# Recognition of a Phocaeicola lipocalin-like protein by a helical minibinder

Target, a lipocalin-like domain-containing protein from Phocaeicola: MKLKNFLAMMAIALCAVACSDNDDKKEDTVIPAQEVAGIYNGTLSLSVSGNDQGTSDSQVKITAEEGGTVQVLLVGGAGEGMMSLPDIAIPGIKVHTSDNVTYILPESAVDVTVGSVKYTGSLQGTIKDEKADLIFTLKPGAMPMAITATFVGTK

Starting binder, 66 residues: SVRMEARRTSRYLKDNLSRARGELKENIEILIREFEGAGEMSDDEFEQYLVAFRIAYFLFLKQAAQ

The site combines strand residues of the target, including V48, M83, V117, P140 and I147, with a loop running from G141 to M145. Binder helix 3 lies across this largely nonpolar surface, while helix 2 meets the loop. Target S49, Q53, S116 and K118 supply hydrogen-bonding partners.

No binder here has been made or tested; all structures and binding effects are predicted. Each mutant derives from the working design, the best sequence up to that point. Residues belong to the binder unless identified as the target's.

## 1. A52->R + F58->H + K62->R

These substitutions give a far looser predicted hold on the target. In the starting binder, A52 rests against target A142 and M143, F58 covers target G81 through M83, and K62 hydrogen-bonds to target Q53. The mutant cannot be placed reliably. Arginine may overcrowd the space occupied by alanine's methyl group, although its effect is not isolated.

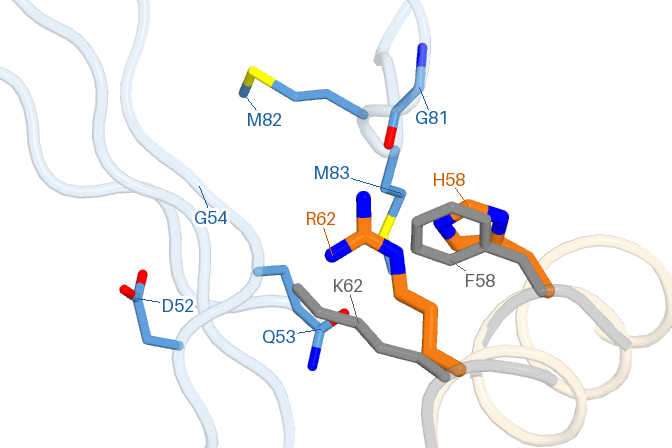
K62->R and F58->H overlaid on the earlier pose, with old side chains gray, new ones orange, and target residues, including Q53 and M83, blue. Each close-up shows one of several predicted models, with close polar atoms joined by dashes; the text goes by what most predictions agree on, which may be fewer bonds.

## 2. I55->W

The model estimates that I55->W boosts binding. Isoleucine at this helix 3 position touches target M83, P140, M143 and I147. Tryptophan keeps those partners and also reaches target S84 and L85, suggesting that its broad indole ring covers the hydrophobic patch more fully. This mutant becomes the working design.

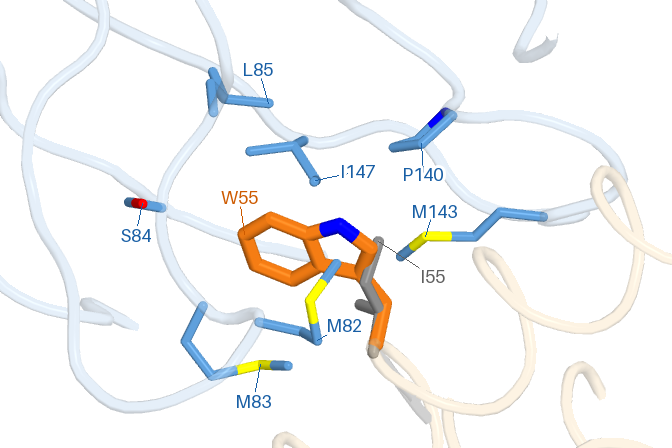
I55->W among target M83, S84, L85, P140, M143 and I147.

## 3. N27->Q + I30->V + F58->W

This mutant is predicted to bind about as well as the working design, which is retained. Q27 preserves packing on target P144 and M145, V30 gives up a marginal contact with target P144, and W58 extends from target M83 to E80 and G81. Losses, including K62's hydrogen bond to the target Q53 backbone, may offset the added coverage.

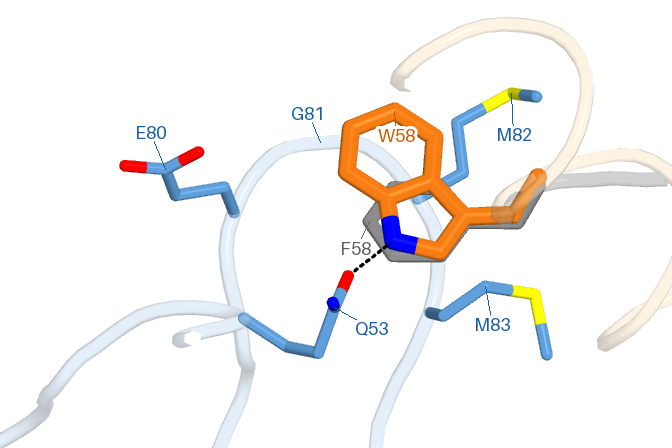
F58->W beside target E80, G81 and M83.

## 4. Y49->V

With Y49->V, the computed hold is looser. Tyrosine on helix 3 lies against target A142, which valine scarcely reaches. L31 also loses its contact with that alanine, although R54 gains packing on target M83. The larger side chain may help both helices fit around the target loop.

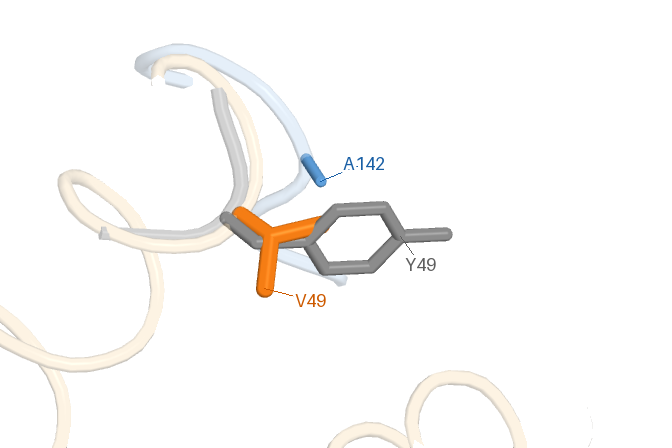
Y49->V beside target A142.

## 5. L31->F

The model estimates that L31->F greatly diminishes binding. Both side chains reach from helix 2 to target A142 and P144, but in the mutant N27 loses contact with target P144 and E47 loses its hydrogen bond to target S116. The rigid, bulkier ring plausibly disturbs the surrounding fit.

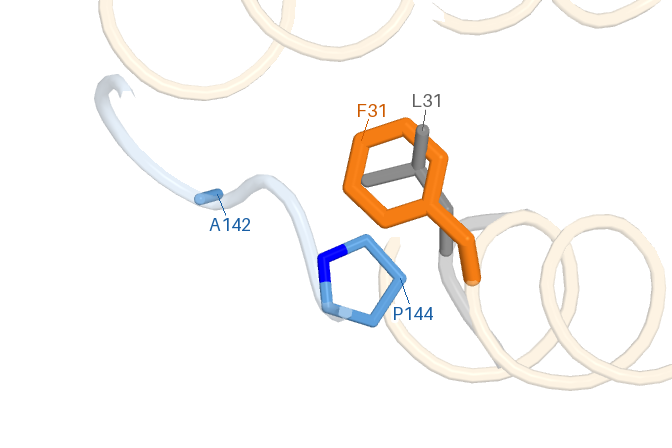
L31->F with target A142 and P144.

## 6. Y49->H + R54->Q + W55->I

This combination is expected to be a much weaker binder. H49 still meets target A142, and Q54, like arginine, only grazes target M83. Restoring isoleucine removes the contacts of position 55 with target M83 and S84, while V51 parts from target P140. Losing the indole probably explains some of the decline, and the other substitutions may add to it.

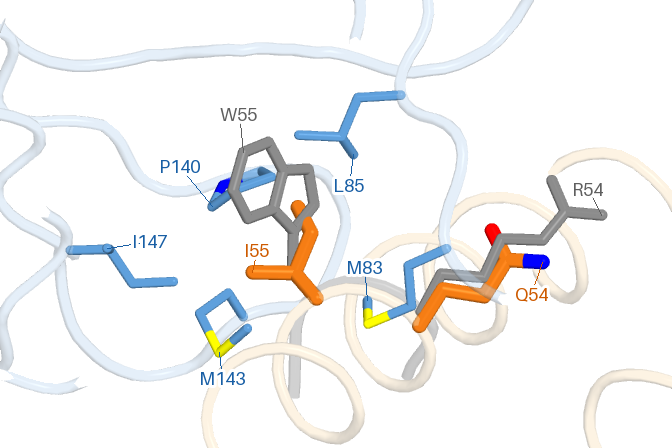
W55->I and R54->Q near target M83, L85 and P140, with the old binder overlaid on the new pose.

## 7. E23->H + L24->W + Q48->T

The predicted hold becomes far looser. H23 loses glutamate's hydrogen bond to target S49, and W24, like leucine, hardly reaches target M145. T48 keeps the main-chain bond to target A142 but lacks glutamine's bonds to the backbone of target S116 and K118, and the binder shifts. Threonine may be too short to serve as this anchor.

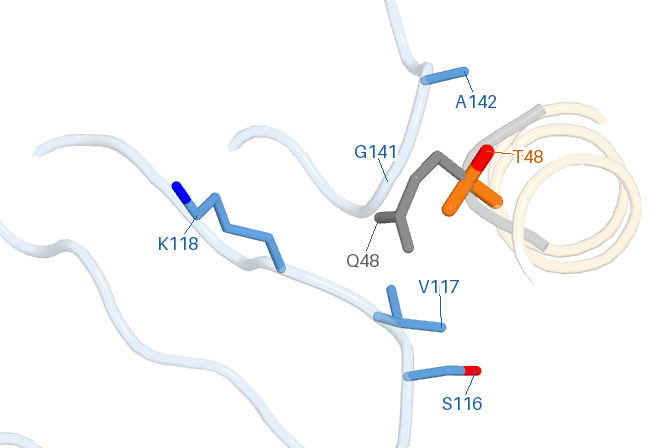
Q48->T near target S116, K118 and A142.

## 8. R54->K

By the model's estimate, R54->K leaves binding essentially unchanged. Lysine keeps the positive charge on helix 3 and settles against target M83, which arginine only brushes. The closer contact brings no evident advantage, and the substitution is not carried forward.

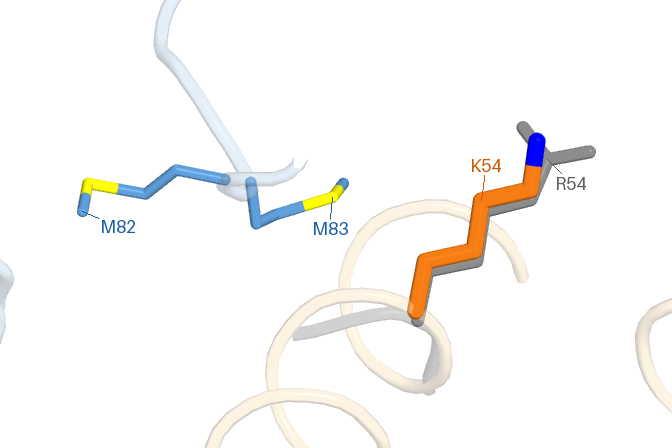
R54->K beside target M82 and M83.

## 9. L31->Y + A52->F + W55->M

This mutant is predicted to be a far weaker binder, and no dependable bound arrangement emerges. In the working design, L31 and A52 both touch target A142, so aromatic rings at both positions may crowd the loop. Methionine also replaces the broad ring over target L85 and I147. The separate costs cannot be assigned.

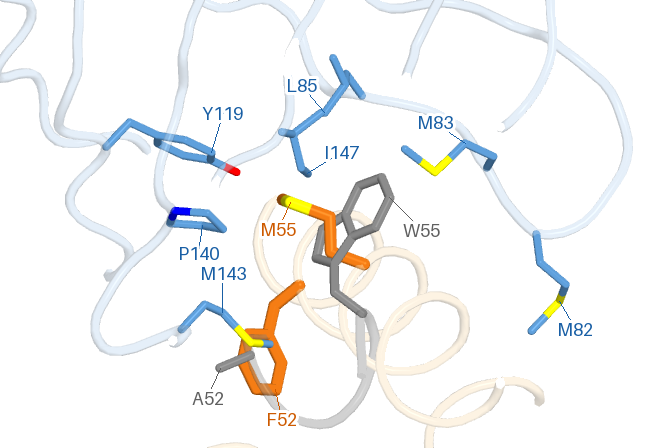
W55->M and A52->F with target M83, L85, P140 and M143.

## 10. E23->V + G37->S + R54->K

The modelled hold is neither appreciably tighter nor looser, and the working design stands. V23 gives up the hydrogen bond to target S49, position 37 stays off the interface, and K54 only skims target M83. The lost bond appears dispensable, perhaps because water can satisfy the serine equally well.

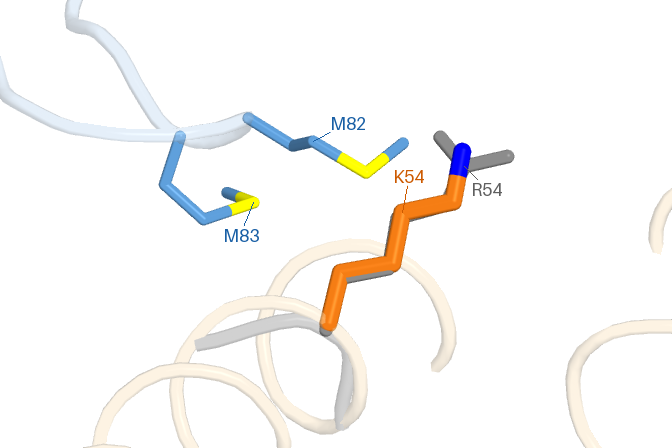
R54->K near target M82 and M83.

## 11. D44->T + A52->I + L59->T

The model estimates sharply diminished binding and finds no convincing placement. Before substitution, D44 lightly touches target S116, A52 fits against the target loop, and L59 meets target V48 and Q53. Isoleucine may be too bulky at 52. All the new residues are also beta-branched, which could destabilize helix 3.

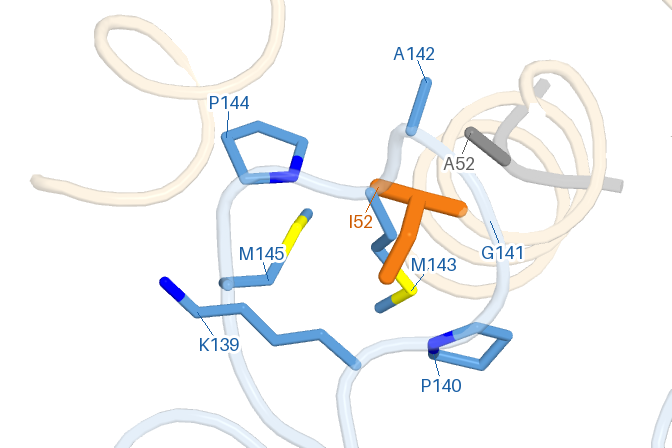
A52->I overlaid on the earlier pose, beside target K139 through M145.

## 12. F58->Y

The F58->Y mutant is expected to be about as effective a binder as the working design. Tyrosine retains packing on target M83 and adds target G81. As with tryptophan in mutant 3, a longer reach along this edge seems to offer little, and F58 stays.

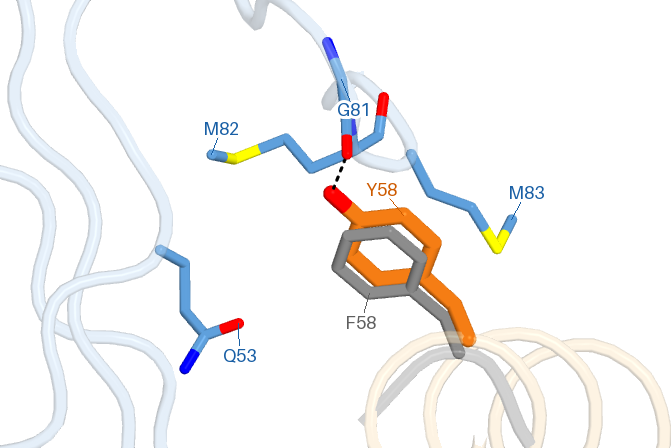
F58->Y near target Q53, G81 and M83.

## 13. D44->L + Q48->D + Y49->F

Here the computed hold is far looser. L44 gains packing on target S116, and F49 maintains contact with target A142. D48 still bonds to the backbone of target K118 but no longer to that of target S116. A charged aspartate side chain cannot donate a hydrogen bond as an amide can, a plausible cause that this combination does not isolate.

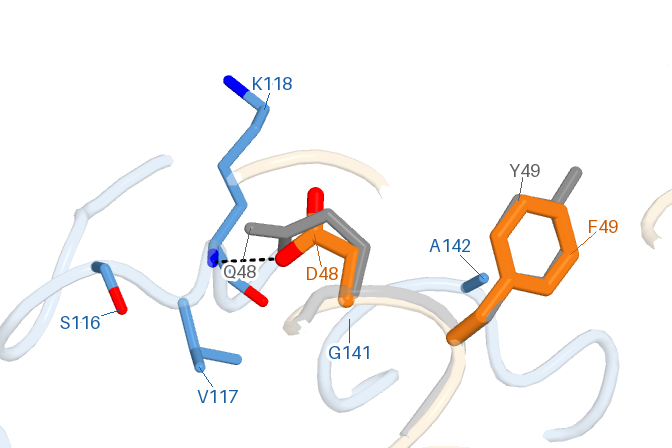
Q48->D and Y49->F with target S116, K118 and A142.

## 14. N27->W + I30->V + L59->Y

The model estimates that these substitutions diminish binding. W27 adds target V48 and M143 to asparagine's partners, target P144 and M145. V30 rests on target P144, and Y59 keeps leucine's contacts with target V48 and Q53. Since coverage grows, the contacts do not explain the decline.

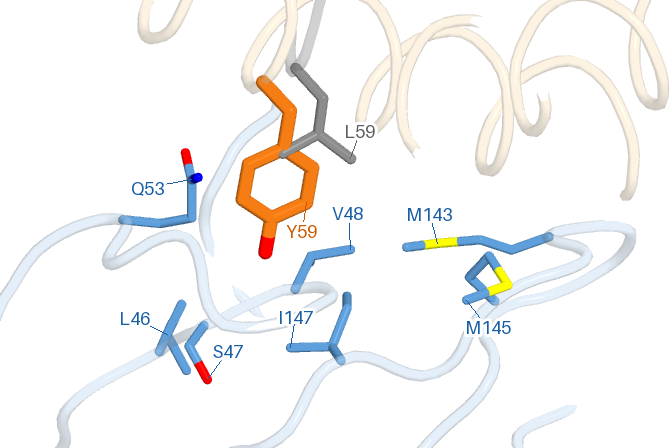
L59->Y among target V48, Q53, M143 and I147.

## 15. R54->W

The R54->W mutant is predicted to be a much weaker binder. Arginine's contact with target M83 is marginal, and tryptophan makes no lasting contact at all. So small a difference does not account for the loss, although a large nonpolar ring left without a partner may be unfavorable here.

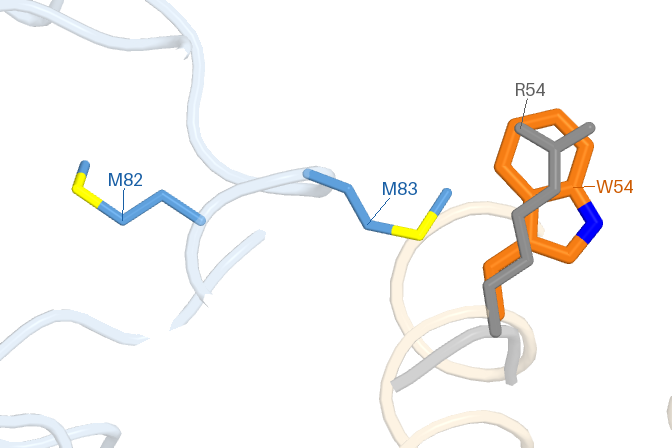
R54->W with target M82 and M83.

## 16. A52->Q

With A52->Q alone, the predicted hold is far looser. Alanine nestles against target A142 and M143, whereas glutamine yields no trustworthy complex. Mutants carrying arginine, phenylalanine or isoleucine here behave alike. Their varied chemistry suggests that size is the problem: the helix probably approaches the loop too closely to admit much beyond a methyl group.

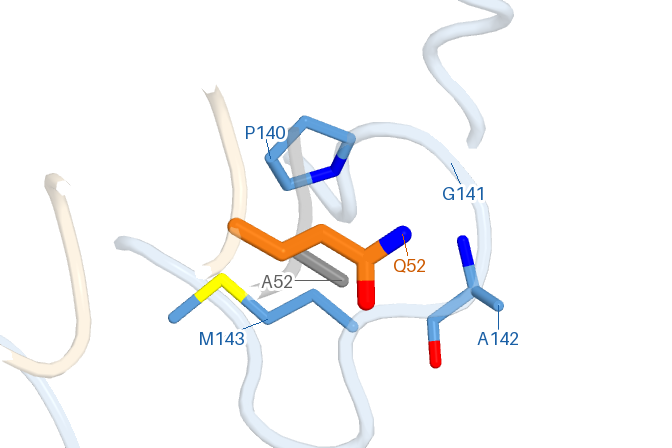
A52->Q beside target P140 through M143.

## 17. I30->R + R54->K + L59->Y

The model estimates a large drop in binding. R30 and K54 make only glancing contacts, like their predecessors, while Y59 extends beyond target V48 and Q53 to M143 and I147. These contacts leave the result unexplained. Because R54->K is neutral alone, suspicion falls on the new charge near target P144 or on the tyrosine shared with mutant 14.

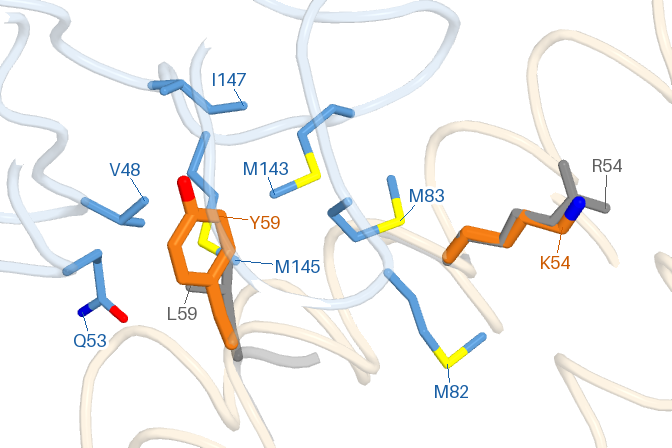
L59->Y and R54->K with target V48, Q53, M83, M143 and I147.

## 18. S18->P + Q48->N + R54->E

This mutant is predicted to be a stronger binder and becomes the working design. N48 preserves glutamine's bonds to the backbone of target S116 and K118 and adds packing on target V117. P18, in helix 1, remains off the interface, and E54 only grazes target M83. Elsewhere, E23 gains packing on target M145 and D44 on target S116, while W55 exchanges target M143 for L46. The shorter amide may seat the helix more snugly, but no single substitution can be credited.

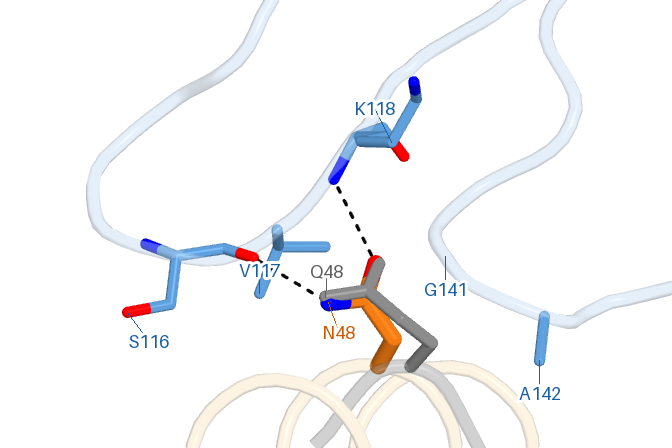
Q48->N among target S116, V117, K118, G141 and A142.

## The resulting design

The best design overall is mutant 18, which carries S18->P + Q48->N + R54->E + I55->W relative to the start. It is predicted to bind far better than the starting binder, and its interface is modelled with confidence.

Final sequence: SVRMEARRTSRYLKDNLPRARGELKENIEILIREFEGAGEMSDDEFENYLVAFEWAYFLFLKQAAQ

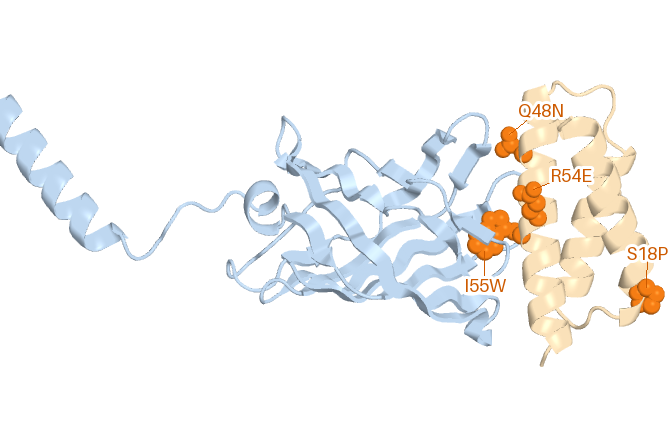
The final complex, with the target pale blue, the binder pale orange, and side chains that differ from the start as orange spheres.

## What the target wants

The predictions favor a helix 3 with a broad aromatic side chain at 55, a small one at 52 and an amide at 48. Tryptophan covers the patch around target M83, L85, P140 and I147, alanine fits against target A142 and M143, and asparagine or glutamine bonds to the backbone of target S116 and K118. Around the target loop, leucine is preferred to phenylalanine at 31 and tyrosine to valine at 49. Leucine also looks safest at 59, although that evidence comes only from combined substitutions.

There is latitude among aromatic residues at 58, for valine at 23, and for either charge at 54. The predictions argue against enlarging A52, removing the amide at 48 or placing tryptophan at 54, and they do not reward extra contact for its own sake.